# Mutating a minibinder against a DUF3830 family protein

The target is a DUF3830 family protein from a Candidatus Bathyarchaeota archaeon.

Target sequence: MAPVDVPLAMAEPSGKEIEIQIGDVVFTARLLDHKAPKTCAGILSILPYEDITYHQFWSGSGFQIHSPTLKKMAEDYGLWPTANFPDYSENPSIYGCPGDVGFYPVGNGVFISYGKTRFYGPPEGVEPTYIFAEITKDLEKLNEVGRNIGRHGQQTITLREKK

Starting binder sequence: MKYYTENGLDVWEVESDGEEFFIIYDPETDLVQAQRKETGRGNSKALDDLDDDALEVVLAIIENGPNPPEYDEEKLKKFLKKV

All structures and binding effects described here are computed predictions, and none has been measured.

## Trial 1: A46→F

The mutation A46→F, in the binder's fifth strand, is expected to reduce affinity sharply. In the starting design, A46 lies against target R151, and their backbones share a hydrogen bond. With phenylalanine, the binder cannot be placed reliably on the target. Such a close backbone approach probably leaves no room for a ring. The starting design remains the incumbent.

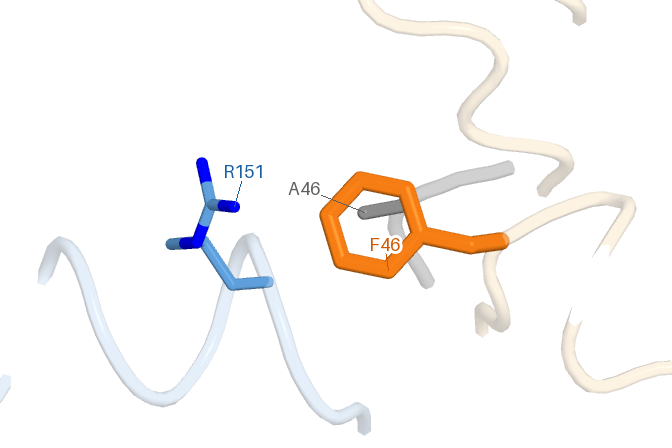
A46→F beside target R151, with the old side chain in gray, the new one in orange and the target in blue. Only one of the repeated predictions is pictured each time, with dashes for its possible hydrogen bonds; only those that persist from model to model count as bonds in the text.

## Trial 2: G42→H

Predicted affinity falls with G42→H, in the same strand, so glycine stays. It only grazes target Y54 and Q154, whereas histidine rests against Y54 and Q56 and hydrogen-bonds to the H55 backbone. The added contacts do not explain the loss, though fitting a polar ring into this space may cost more than they return.

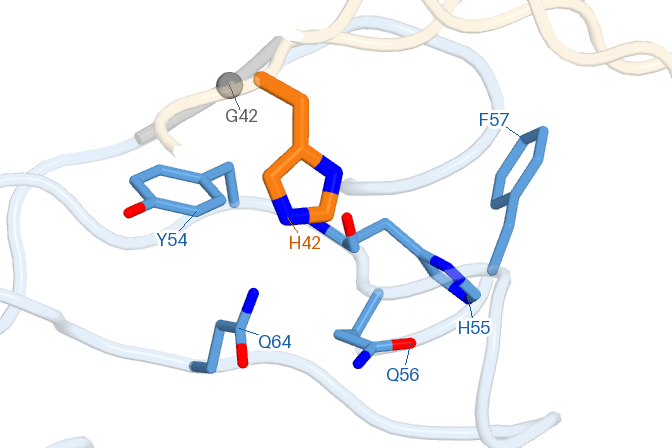
G42→H among target Y54, H55, Q56, F57 and Q64.

## Trial 3: F22→Y

F22→Y, in the third strand, should leave predicted affinity about where it is and is not kept. Either ring touches target W58 and P122, suggesting that the hydroxyl is tolerated but adds little. A new backbone hydrogen bond between binder K45 and target G150 brings no evident advantage.

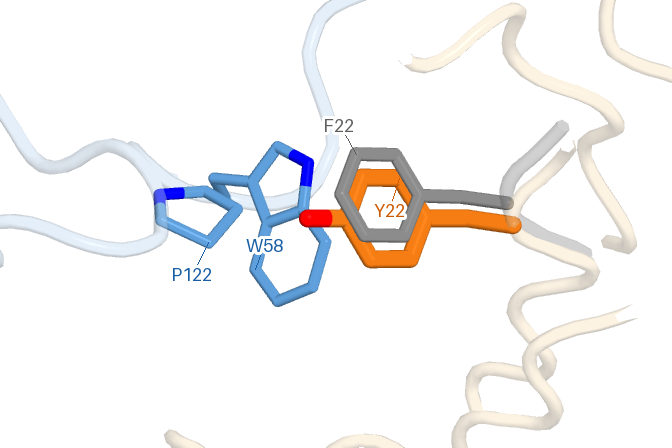
F22→Y next to target W58 and P122.

## Trial 4: S44→Q

A large reduction in affinity is expected from S44→Q, and the incumbent stands. This fifth-strand serine sits against target F57, hydrogen-bonds to the backbones of I149 and G150, and pairs its own backbone with G153. The glutamine variant yields no trustworthy complex. Glutamine can form hydrogen bonds too, but it is probably too long for partners that lie within a serine's reach.

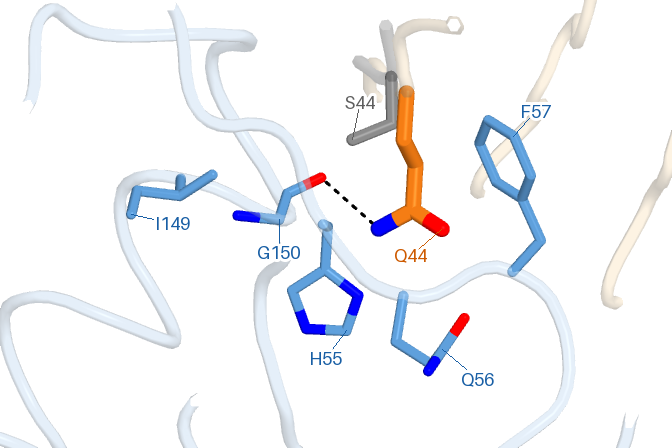
S44→Q with target H55, Q56, F57, I149 and G150.

## Trial 5: G42→F

G42→F is expected to reduce affinity severely and is discarded. Where glycine allowed a light approach to target Y54 and Q154, phenylalanine leaves the binding arrangement uncertain. Taken with the histidine result, this suggests that the fifth strand runs too close to the target here to accommodate a ring comfortably.

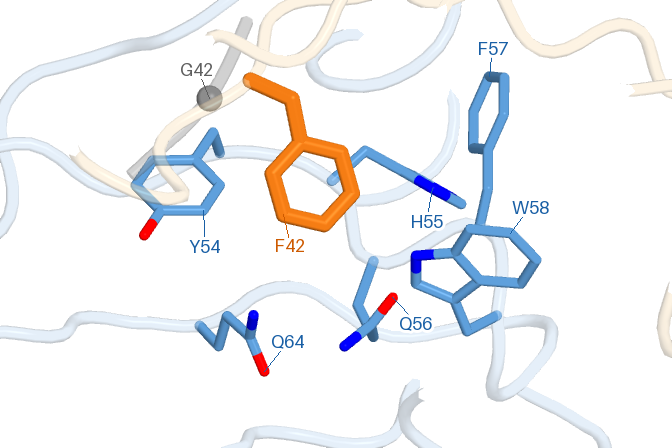
G42→F near target Y54 through W58, and Q64.

## Trial 6: R41→Y/D48→Q

Together, R41→Y/D48→Q cause a steep fall in predicted affinity, and neither is retained. Binder R41, in the fifth strand, forms a salt bridge with target D51, leans on Y54 and hydrogen-bonds to the H66 backbone. Binder D48, in the following loop, pairs with target R151. Neutral replacements cannot preserve these salt bridges, a plausible reason why no convincing complex emerges, but the two effects cannot be separated.

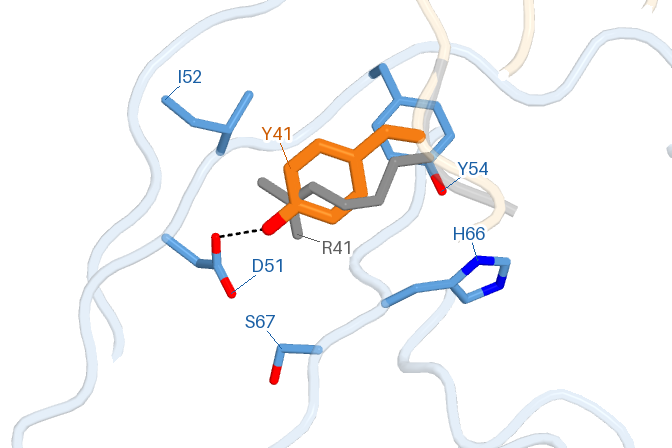
R41→Y with target D51, I52, Y54, H66 and S67.

## Trial 7: Q35→E

Little change in affinity is expected from Q35→E, in the fourth strand. Glutamate has nearly the shape of glutamine and keeps the hydrogen bond to target W58. Elsewhere, binder Q33 gains a hydrogen bond to the target's F57 backbone, while binder R41 loses its salt bridge to target D51, so that bridge may be dispensable. The incumbent keeps Q35.

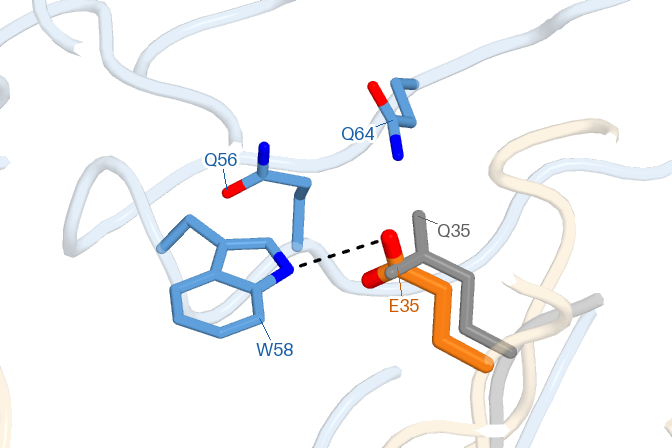
Q35→E alongside target Q56, W58 and Q64.

## Trial 8: V11→F

In the second strand, V11→F is expected to reduce affinity and is set aside. Both side chains reach target W58, but with phenylalanine, binder E6 no longer lies against that tryptophan and binder N7 loses its hydrogen bond to the W58 backbone. The larger ring seems to disturb the fit of its neighbours.

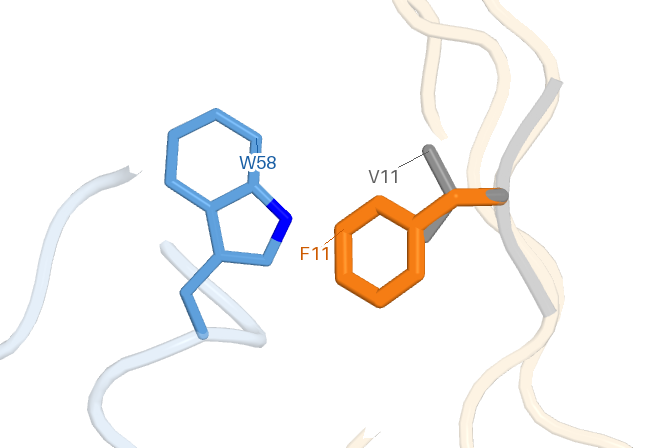
V11→F beside target W58.

## Trial 9: K45→L

K45→L, in the fifth strand, is roughly neutral for predicted affinity and is not adopted. Lysine hydrogen-bonds to the backbone of target H152, while leucine simply rests against that residue. Binder S44 also loses its bond to the target's I149 backbone, and binder D48 its salt bridge to target R151. The new packing may offset these polar losses.

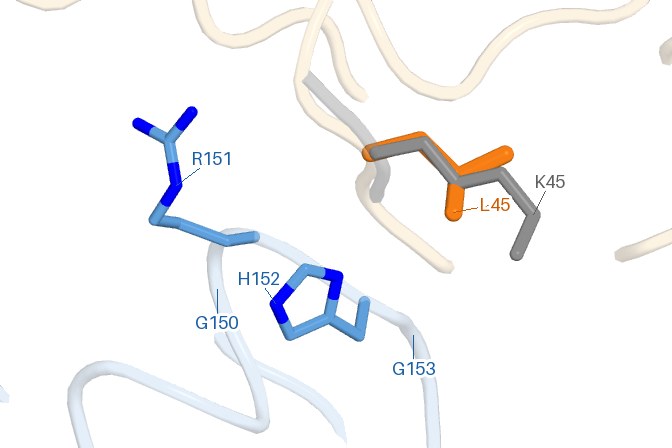
K45→L along target G150, R151, H152 and G153.

## Trial 10: I24→L

Affinity is expected to hold steady with I24→L, in the third strand. Both isomers contact target F57 and W58, so this aromatic patch appears to accept a hydrophobic group of this size wherever it branches. With nothing gained, isoleucine stays.

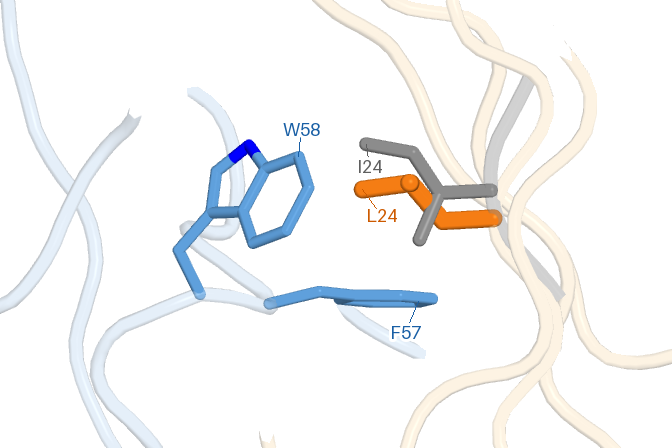
I24→L next to target F57 and W58.

## Trial 11: L31→F

The fourth-strand mutation L31→F lowers predicted affinity, leaving the incumbent in place. Leucine and phenylalanine both meet target F57, G150 and R151, so the contacts offer no explanation. A broad, rigid ring may simply fit less well between those residues.

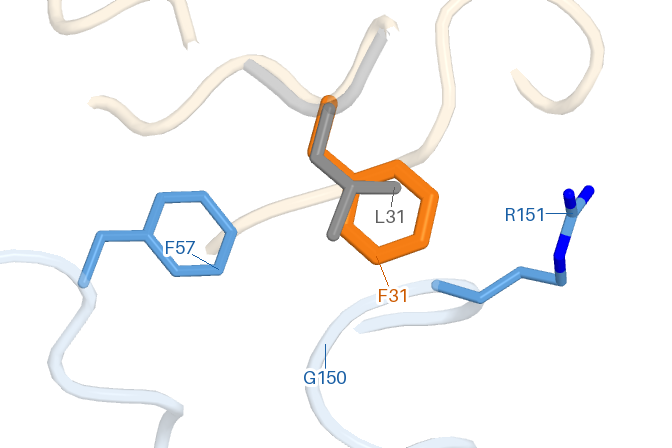
L31→F among target F57, G150 and R151.

## Trial 12: R41→K/A46→Q

R41→K/A46→Q is expected to reduce affinity greatly, and both mutations are dropped. There is no dependable complex to inspect. Lysine keeps the charge that faces target D51 but lacks arginine's flat guanidinium group, which may suit Y54 and the H66 backbone. Glutamine adds bulk where alanine meets target R151, recalling A46→F. Either mutation, or both, could be responsible.

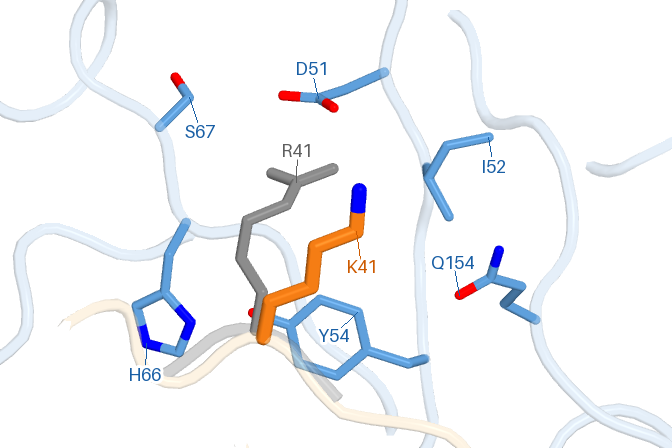
R41→K with target D51, I52, Y54, H66, S67 and Q154.

## Trial 13: E6→S/L9→K

Weaker binding is predicted for E6→S/L9→K, in the first and second strands, and the incumbent is unchanged. Serine retains glutamate's contact with target W58 and hydrogen bond to Y120, but not its packing against Y120. Lysine retains leucine's contact with target F57 but loses W58. Binder N7, D26 and D49 pick up contacts, while S44 loses its bond to the target's I149 backbone. Poorer coverage of the aromatics is a likely cause, though neither mutation is tested alone.

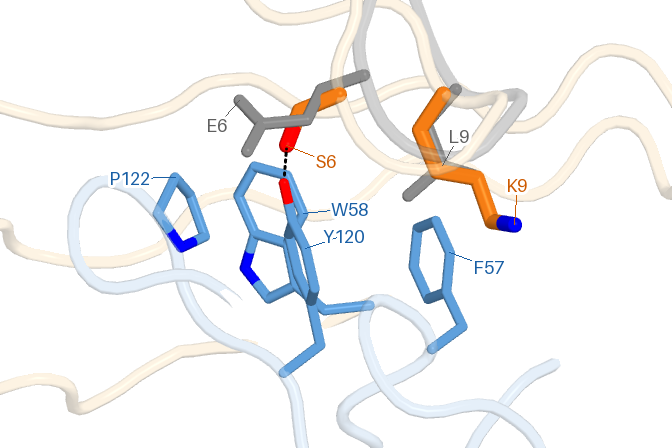
E6→S/L9→K near target F57, W58, Y120 and P122.

## Trial 14: G40→L/V83→I

G40→L/V83→I is expected to enhance affinity, and this variant becomes the incumbent. In the fifth strand, G40 only brushes target Y54, Q64 and H66. Leucine settles against H66, and its backbone hydrogen-bonds to Y54. Binder N7 and D49 also gain packing against target Y120 and H152, respectively. The binder's C-terminal residue 83 makes no lasting target contact in either form. The structure therefore points toward L40 covering unused surface, but the credit belongs to the pair.

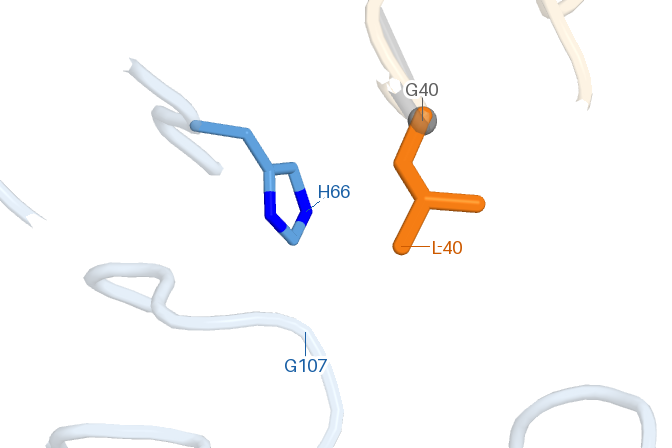
G40→L beside target H66 and G107.

## Trial 15: F22→L/L31→S

Against the new incumbent, F22→L/L31→S is expected to reduce affinity and is rejected. Binder position 22 goes from resting on target W58 to scarcely reaching it. Serine at 31 still meets target F57 but gives up G150 and R151. Both mutations remove hydrophobic surface, and new contacts from binder Q33 and N43 apparently fail to compensate. Their individual costs are unknown.

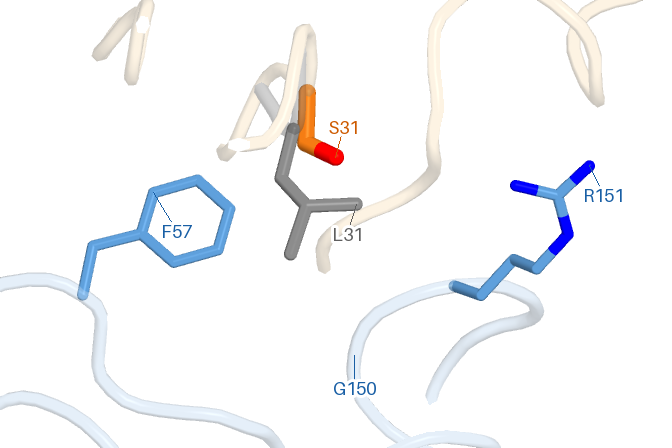
L31→S with target F57, G150 and R151.

## Trial 16: K45→Y

With K45→Y, predicted affinity declines, so lysine remains. Its hydrogen bond to the target's H152 backbone gives way to a main-chain bond with G150, and binder D49 no longer lies against target H152. Leucine was tolerated here in the earlier incumbent and still touched H152, so losing hold of that histidine is a likelier cause than losing the charge.

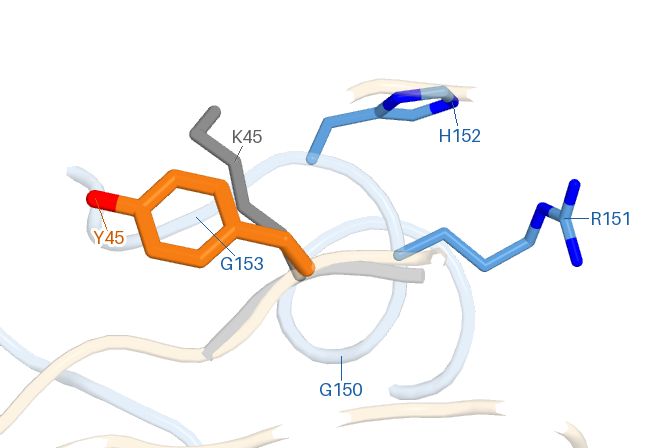
K45→Y along target G150, R151, H152 and G153.

## Trial 17: Y4→F

A gain in affinity is expected from Y4→F, in the first strand, and the mutation joins the incumbent. Neither ring contacts the target consistently. Farther away, binder L40 now reaches target G107, and binder N43 meets target G153. Removing the hydroxyl may alter how the binder's sheet settles, but the contacts establish no mechanism.

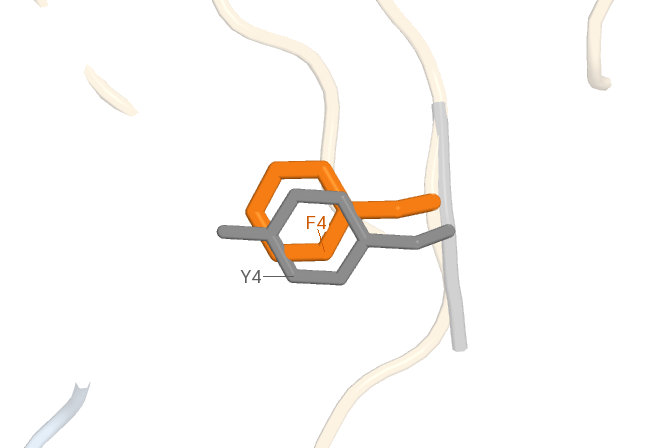
Y4→F, with no target residue near enough to be drawn.

## Trial 18: V11→A

V11→A is expected to enhance affinity and is carried forward. Alanine still touches target W58, as valine did, and binder F4 now reaches that tryptophan too. Trimming the side chain probably makes room for the two rings to meet, consistent with the apparent crowding when position 11 was phenylalanine.

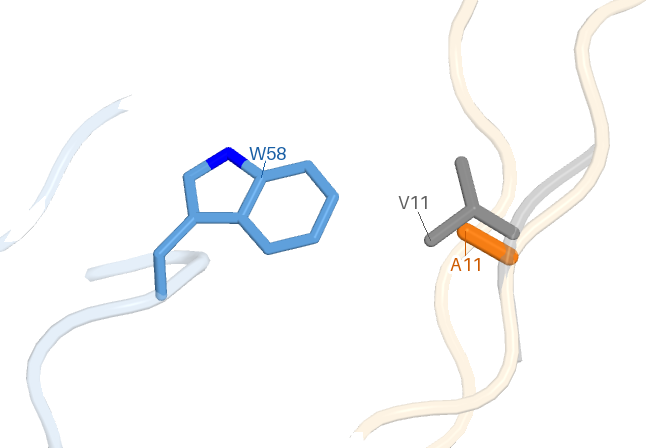
V11→A beside target W58.

## The final design

The best design overall carries Y4→F/V11→A/G40→L/V83→I. It is predicted to bind far better than the starting design, and its interface is modelled with confidence.

Final sequence: MKYFTENGLDAWEVESDGEEFFIIYDPETDLVQAQRKETLRGNSKALDDLDDDALEVVLAIIENGPNPPEYDEEKLKKFLKKI

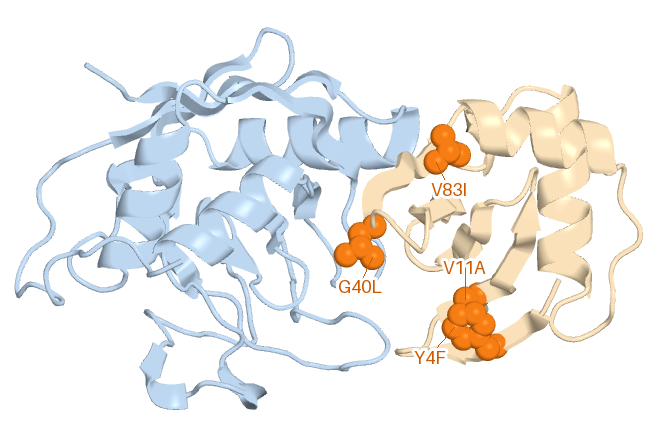
The whole final complex, with the target in pale blue, the binder in pale orange and side chains that differ from the start as orange spheres.

## What this target wants from a binder

Around target F57 and W58, the predictions favor a hydrophobic surface of well-matched sizes. Binder F4, L9, A11, F22 and I24 supply it, with tyrosine tolerated at 22 and leucine at 24. Position 11 does best small, at least alongside F4. Polar binder residues complete this patch through hydrogen bonds: E6 to target Y120, N7 to R118 and the W58 backbone, and Q35 to W58.

Along target G150 to Q154, the models favor close backbone pairing with the binder's fifth strand, with a short serine at 44, alanine at 46 and leucine nearby at 31. Binder position 45 accepts lysine or leucine, both of which engage target H152. Earlier in that strand, the preferred combination is L40 against target H66 and G107, R41 across target D51, Y54 and H66, and glycine at 42, although the evidence for 40 and 41 comes from paired mutations.

Above all, the predictions argue against bulk at binder positions 42, 44 and 46. They also disfavor phenylalanine at 11 or 31, tyrosine at 45, and combinations that thin the hydrophobic cover over the target's aromatic patch.